# Designing a minibinder against ribonuclease VapC

The target is ribonuclease VapC from an Omnitrophica bacterium: MIVLDTHVLIWLALIPGNLSKTASARISEESLAISAIAFLEIGHLLRKGRLKISATLTEFVNSLIETYEIEVIPLTPEIVEISIALLPEVNADPADRIIAASAIYLNAPLVTKDKNLRKAKIVSTVW

The starting design is a 63-residue minibinder: MIQLVIFVNTRDKEVQEKLNKLAEEAKKNGVSEDDVKKQAQKVLEEIEKKKGKKYKLIFAYIF

The two are predicted to dock like this:
Amino acid sequence: MIVLDTHVLIWLALIPGNLSKTASARISEESLAISAIAFLEIGHLLRKGRLKISATLTEFVNSLIETYEIEVIPLTPEIVEISIALLPEVNADPADRIIAASAIYLNAPLVTKDKNLRKAKIVSTVW
Amino acid sequence: MIQLVIFVNTRDKEVQEKLNKLAEEAKKNGVSEDDVKKQAQKVLEEIEKKKGKKYKLIFAYIF
């Protein structure tokens, strides 16, 4: 199992050429998971006009989950506790910390291009 | 930068590559967005006949 960050999910769906060769290979070999907080992040991209789609947010997200057989990770008290414990070492916004905490909770690598997360030794990353 | 991209609800690389190629060639040749969408739907309908499957198509723009 591997956990995707929000941008990796968007790239997988829309611009697979933005994925590294390593990330692309692991995504094709592993079961995929996504934090439910990623759906909020996609919603913000749509609201800000950074992404436009010919579908509703619900339709797009459900299509991604079905197509890639993605396991959706809920926001749980355990994941929240881990995300808080990452401070101050990982001083990212709350959504990024929750995504990293979800990967830690599952003992699974996080597919991310984020340089700060890739440098942090508290979460295993793939890029 | 504004780029029209196409999502199709399949992991079939042949289907995805065919639609991506259509979008890239249309951009290169200056085909209007409306015509690209019409062409993509036509190509998808042909693929559906050959594969015996129905697909969902979502157009996206990334800024």

Every structure and binding outcome here is computed, and none has been measured.

The site combines a strand and nearby loops, target R50 to A55, with a helical surface that includes target A13, L14, F60, S63, L64, T67 and Y68. The binder's second strand runs alongside the target's strand, with binder F59, Y61 and F63 forming backbone hydrogen bonds to target S54, K52 and R50, respectively. Binder V5 and F7, on the first strand, and R11, in the following loop, meet the helical surface.

Each mutant is built on the current lead, the best design so far, and compared with it.

## N to L at position 9, R to P at position 11

With these swaps, the binder is predicted to rank far below the current lead. No reliable pose emerges. In the lead, binder N9 only grazes target T67, while its loop neighbor R11 rests on target T67 and Y68 and hydrogen-bonds to the backbone of target I27. Proline lacks that reach and constrains the loop, though the leucine may also contribute.

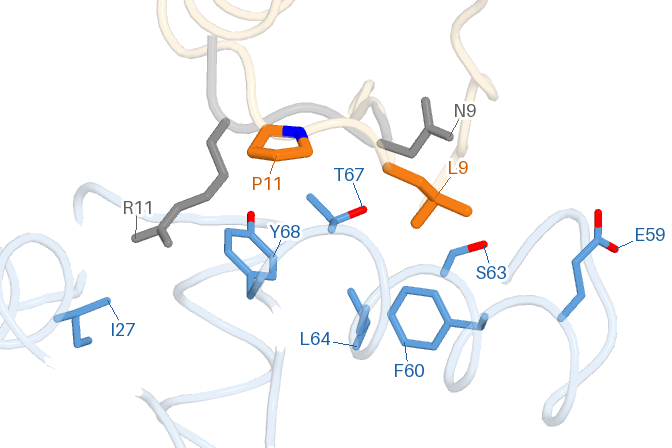
N9L and R11P, laid onto the earlier pose near target I27, T67 and Y68, with old side chains gray, new ones orange and target residues blue. Only one of the repeated predictions is pictured each time, with dashes for its possible hydrogen bonds; the text counts only contacts that most of the models share.

## I to L at position 58, F to S at position 59

For this mutant, the predicted strength of binding shrinks sharply. The model cannot place it with confidence. Binder I58 normally sits against target A55 and F60, and binder F59 covers target S54. Both swaps remove features that favor a strand, a branch near the backbone and an aromatic ring, so the pairing may become less stable.

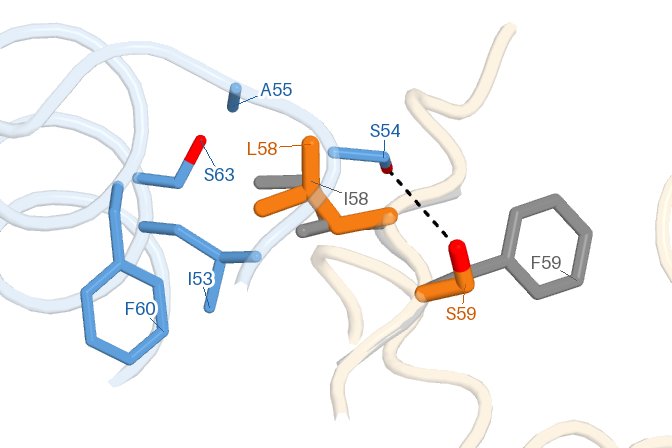
I58L and F59S beside target S54, A55 and F60.

## F to A at position 7, Y to I at position 61

The expected effect of these swaps is that binding gets much weaker. The mutant has no dependable pose. In the lead, binder F7 nestles among target A13, S63, L64 and T67, and binder Y61 lies along target K52. Alanine cannot fill the first space, and isoleucine offers lysine no flat face, so either loss could matter.

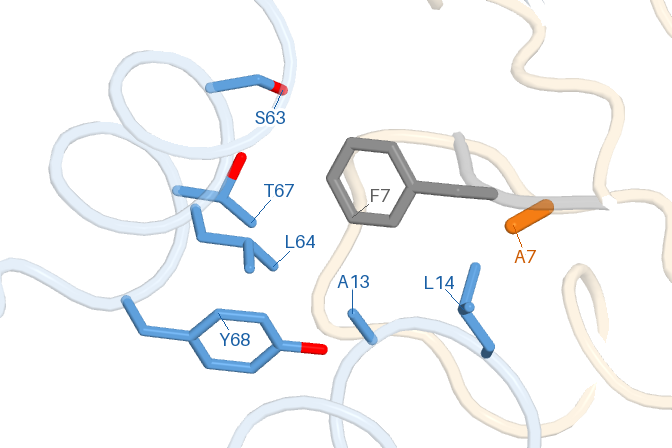
F7A among target A13, S63, L64 and T67.

## F to L at position 7, I to Q at position 58

Relative to the current lead, this mutant is predicted to bind far worse. Its placement is uncertain. Leucine keeps binder position 7 hydrophobic but gives up the ring, while glutamine brings a polar amide to the position facing target A55 and F60. Their effects cannot be separated.

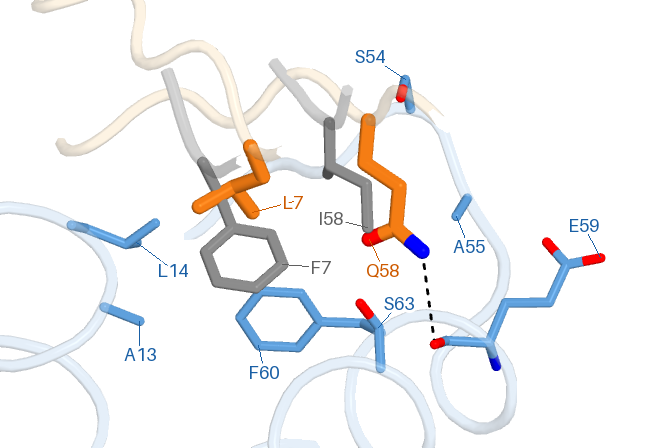
F7L and I58Q near target A13, A55, F60 and S63.

## F to N at position 59, F to Y at position 63

With these swaps, the binder is expected to rank below the current lead. The strand's backbone hydrogen bonds survive, but binder N59 no longer covers target S54, and binder Y63, at the chain's end, keeps target R50 while releasing K52. Farther away, binder F7 leaves target T67 and binder R11 loses its bond to target I27. Side-chain packing appears to matter even when the strands stay paired.

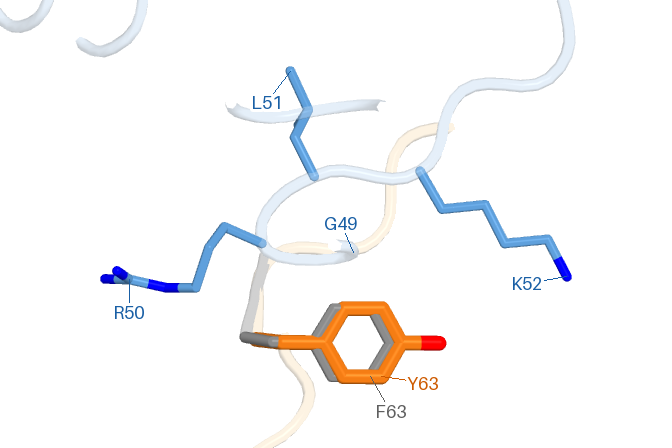
F63Y beside target R50 and K52.

## E to D at position 17, A to V at position 60

For this mutant, the predicted strength of binding grows, and it becomes the current lead. Binder A60 touches target L14, whereas valine also reaches target I53, and binder I62 now meets target L51. Valine suits both a strand and these nonpolar neighbors, which plausibly outweighs the lost contacts of binder R11 with target I27 and binder F63 with target K52. Binder position 17, in the first helix, stays clear of the target, although an indirect effect is possible.

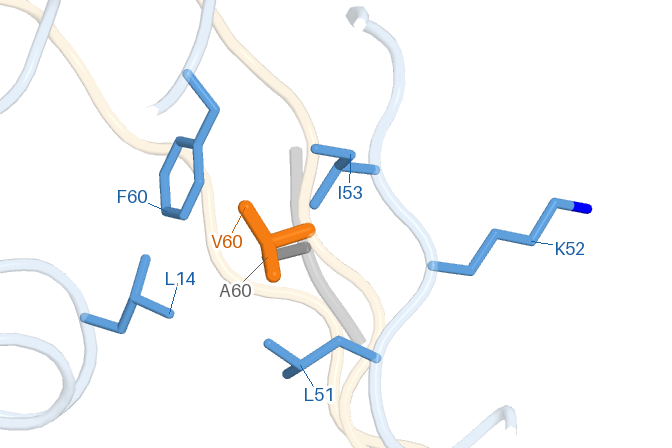
A60V near target L14, L51 and I53.

## F to Y at position 7, K to P at position 13

The computed effect of these swaps is that binding gets neither stronger nor weaker, so neither is kept. Binder Y7 retains phenylalanine's contacts, adds target L14 and F60, and hydrogen-bonds to target S63 and T67. Binder position 13 has no lasting target contact with either residue. Proline can disturb a helix, so it may cancel a gain from tyrosine.

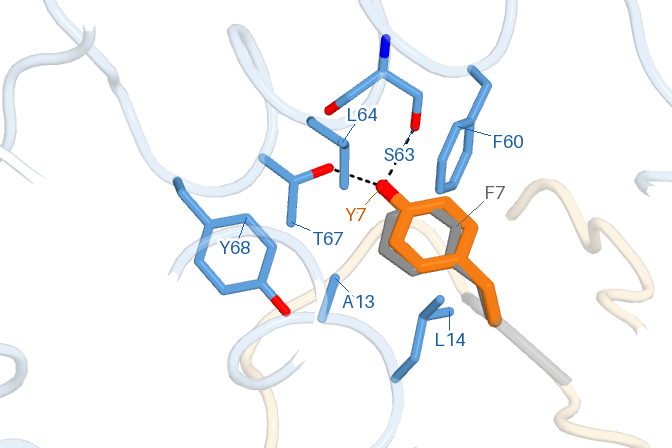
F7Y among target L14, F60, S63 and T67.

## I to S at position 58, Y to D at position 61

Relative to the current lead, this mutant is expected to bind far worse. Binder S58 merely brushes target A55 and F60, where isoleucine packs. Binder D61 keeps the backbone bond to target K52 but loses the side-chain contact and forms no salt bridge. Binder F7 gains contact with target F60, apparently too little to compensate.

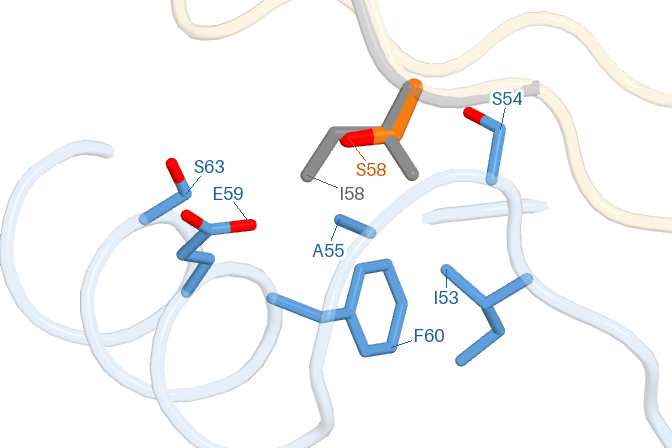
I58S near target S54, A55 and F60.

## R to V at position 11, F to D at position 63

With these swaps, the binder is predicted to rank far below the current lead. Binder V11 keeps target T67 but loses Y68, and binder I62 slips off target L51. Yet binder D63 gains a salt bridge to target R50, binder Q16 bonds to the backbone of target A13, and binder V60 reaches target L51. The contacts explain the drop poorly, though an exposed salt bridge often adds little because water competes for both charges.

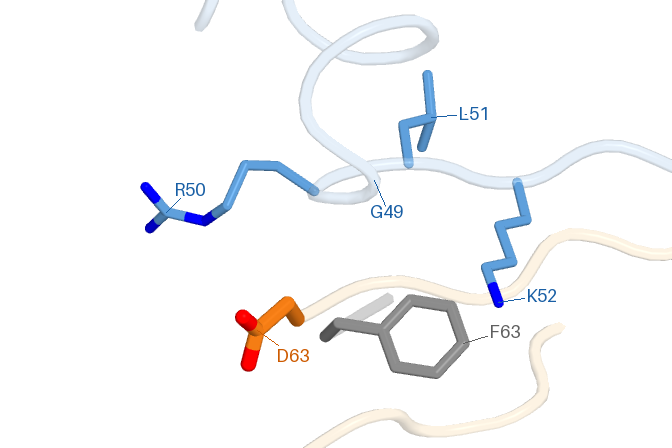
F63D beside target R50 and K52.

## I to V at position 58, V to K at position 60

For this mutant, the predicted strength of binding falls steeply. No trustworthy pose is found. Valine trims the binder side chain facing target A55 and F60, while lysine puts a charge where binder V60 meets target L14 and I53. Burying that charge is the more plausible cost.

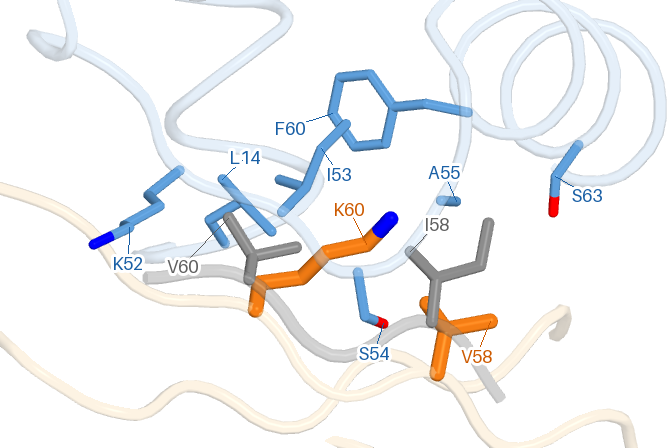
I58V and V60K near target L14, I53, A55 and F60.

## F to Y at position 7, V to I at position 36

The expected effect of these swaps is that binding gets stronger, and the mutant becomes the current lead. Binder Y7 again adds target L14 and F60 and hydrogen-bonds to target T67 and to S63, including its backbone. A ring tipped with a hydroxyl suits this nonpolar patch with polar edges.

Binder position 36, in the second helix, remains away from the target. Since tyrosine makes the same contacts as before, the different result suggests that proline at position 13 is a burden, that isoleucine at position 36 helps the fold, or both.

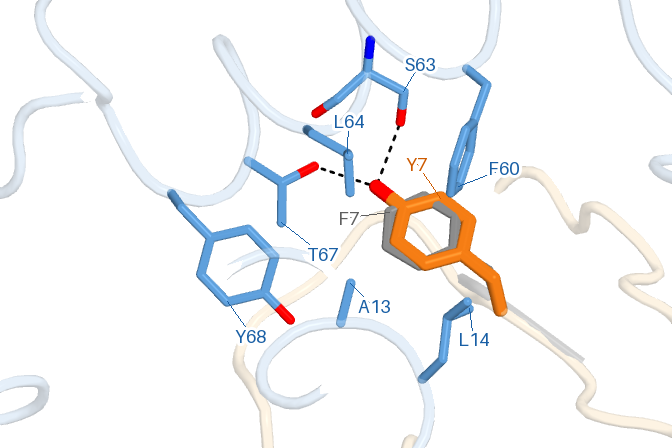
F7Y near target A13, F60, S63, L64 and T67.

## Q to F at position 16, K to E at position 18

Relative to the current lead, this mutant is predicted to bind better, and both swaps are carried forward. Binder Q16 only skims target Y68, but phenylalanine settles against target L14 and P16, bringing the binder's first helix into the interface. Binder I62 also gains target L14. Covering this hydrophobic surface is a plausible cause, although the charge reversal at binder position 18, which has no steady target contact, may contribute.

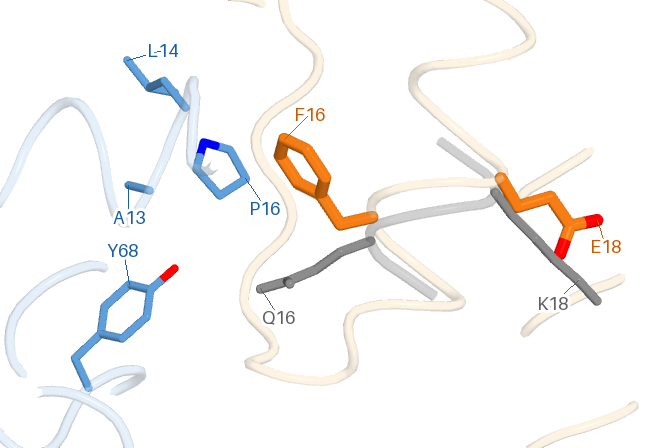
Q16F and K18E near target L14, P16 and Y68.

## T to V at position 10, F to L at position 59

With these swaps, the binder is expected to rank below the current lead. In the binder's loop, T10 grazes target T67 and Y68, and valine grazes only T67. Binder L59 preserves the backbone bonds to target S54 but, like asparagine, fails to pack against it. This hints that the ring supplies something hydrophobicity alone does not.

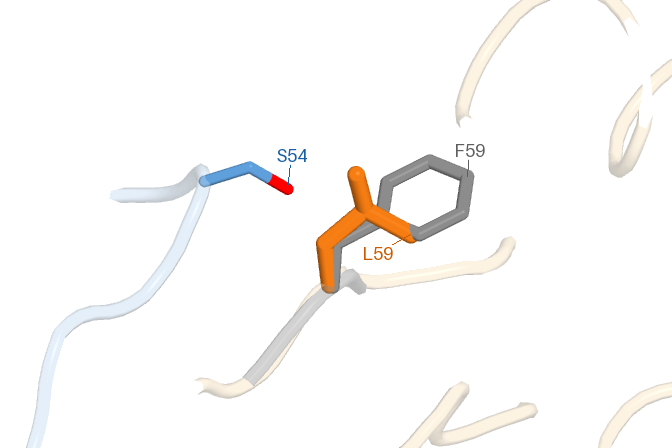
F59L beside target S54.

## Y to S at position 7, N to Y at position 9

For this mutant, the predicted strength of binding shrinks greatly. It has no confident placement. Serine keeps a hydroxyl at binder position 7 but is probably too short to fill the patch or reach target S63 and T67. Tyrosine at binder position 9, where asparagine just brushes those residues, does not rescue it.

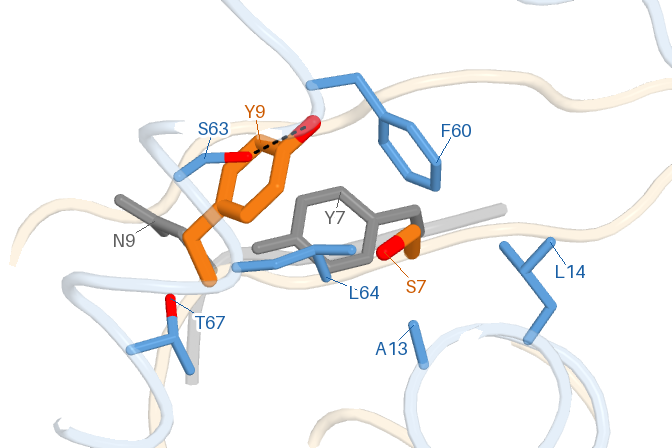
Y7S and N9Y near target S63, L64 and T67.

## Y to N at position 7, F to D at position 63

The computed effect of these swaps is that binding gets far weaker. Binder N7 touches target L14 and bonds to the backbone of target A13, but abandons target F60, S63, L64 and T67. Binder D63 stays against target R50, this time without a salt bridge. The missing tyrosine is the clearest structural loss, though both mutants carrying D63 fare badly.

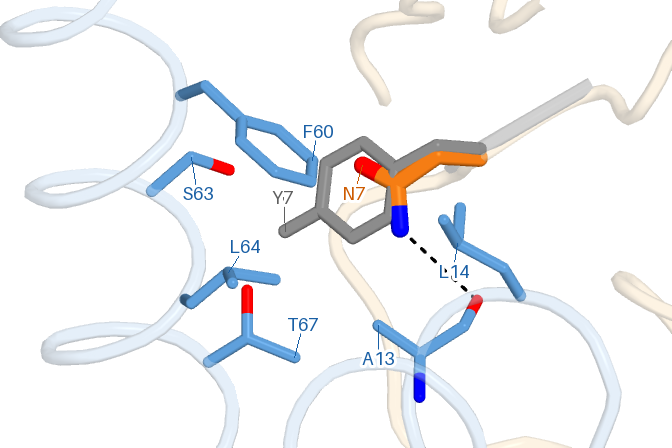
Y7N near target A13, L14, S63 and T67.

## V to E at position 60, Y to D at position 61

Relative to the current lead, this mutant is expected to bind much worse. The model finds no convincing pose. Glutamate would face target L14 and I53, and aspartate removes the ring lying along target K52. Together with the lysine result, this suggests that binder position 60 tolerates neither charge, although neither is tested alone.

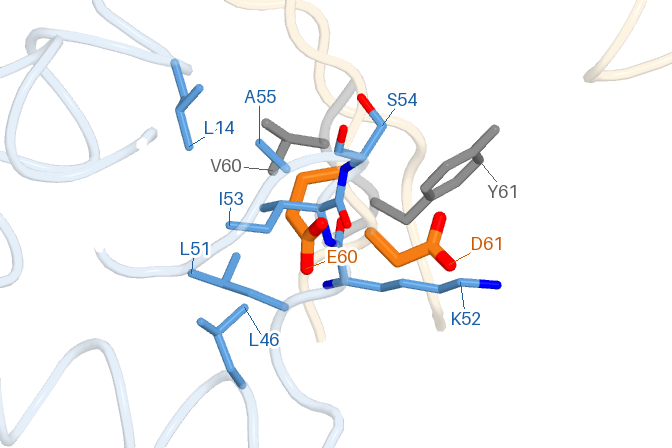
V60E and Y61D, laid onto the earlier pose near target L14, K52 and I53.

## Q to N at position 3, I to L at position 58

With these swaps, the binder is predicted to rank below the current lead. Shortening binder Q3, on the first strand, removes a glancing contact with target I15. Binder L58 still meets target A55 and F60, but binder Y7 loses its bond to the backbone of target S63. Leucine's different shape may shift the fit, though these small changes leave the cause uncertain.

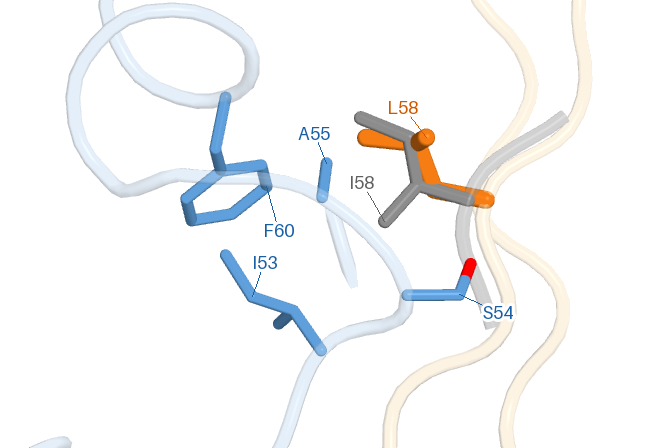
I58L beside target A55 and F60.

## F to Q at position 16, F to N at position 63

For this mutant, the predicted strength of binding shrinks. Restoring binder Q16 gives up target L14 and P16 for a faint touch on target Y68, while binder N63 keeps its contacts with target R50. Target L51 trades binder I62 for V60, and binder R11 loses the bond to target I27 that it has regained in the lead. The result fits a useful role for binder F16, without excluding a cost from N63.

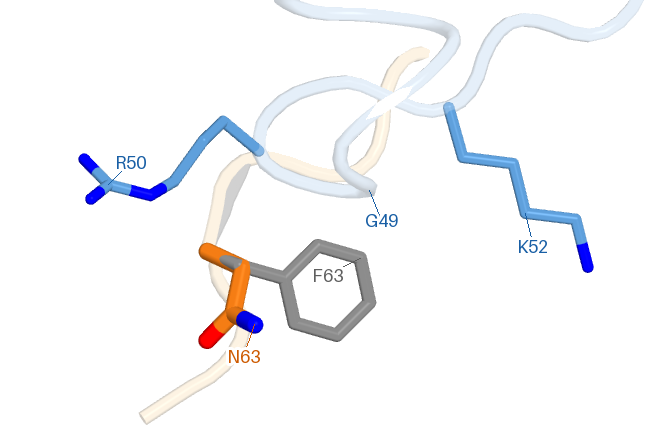
F63N beside target R50 and K52.

## What this target wants from a binder

The best design overall is predicted, with a confident interface, to bind far better than the start: MIQLVIYVNTRDKEVFDELNKLAEEAKKNGVSEDDIKKQAQKVLEEIEKKKGKKYKLIFVYIF

It carries F to Y at position 7, Q to F at 16, E to D at 17, K to E at 18, V to I at 36 and A to V at 60.

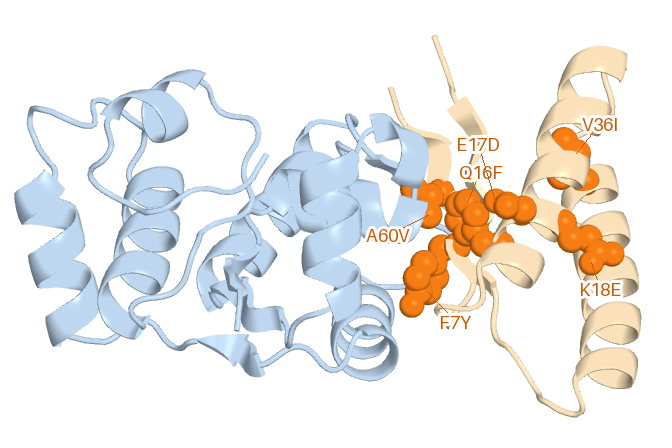
The final complex, with the target pale blue, the binder pale orange and side chains that differ from the start as orange spheres.

Because the swaps come in pairs, individual preferences are inferences. The predictions favor a binder strand paired with target R50 to S54, with aromatic side chains at binder positions 59, 61 and 63. Between them, they favor branched hydrophobic residues: binder I58 against target A55 and F60, V60 against L14 and I53, and I62 against L14, I15 and L51.

On the helical surface, the predictions favor tyrosine at binder position 7, which both packs and hydrogen-bonds to target S63 and T67. Binder F16 covers target L14 and P16, binder V5 adds to the cover of L14, and binder R11 reaches target I27 and Y68.

They disfavor charge at binder position 60, smaller side chains at 7, polar ones at 58, shortening R11, and trading the rings at 59, 61 and 63 for small polar or acidic groups, even beside the target's positive charges.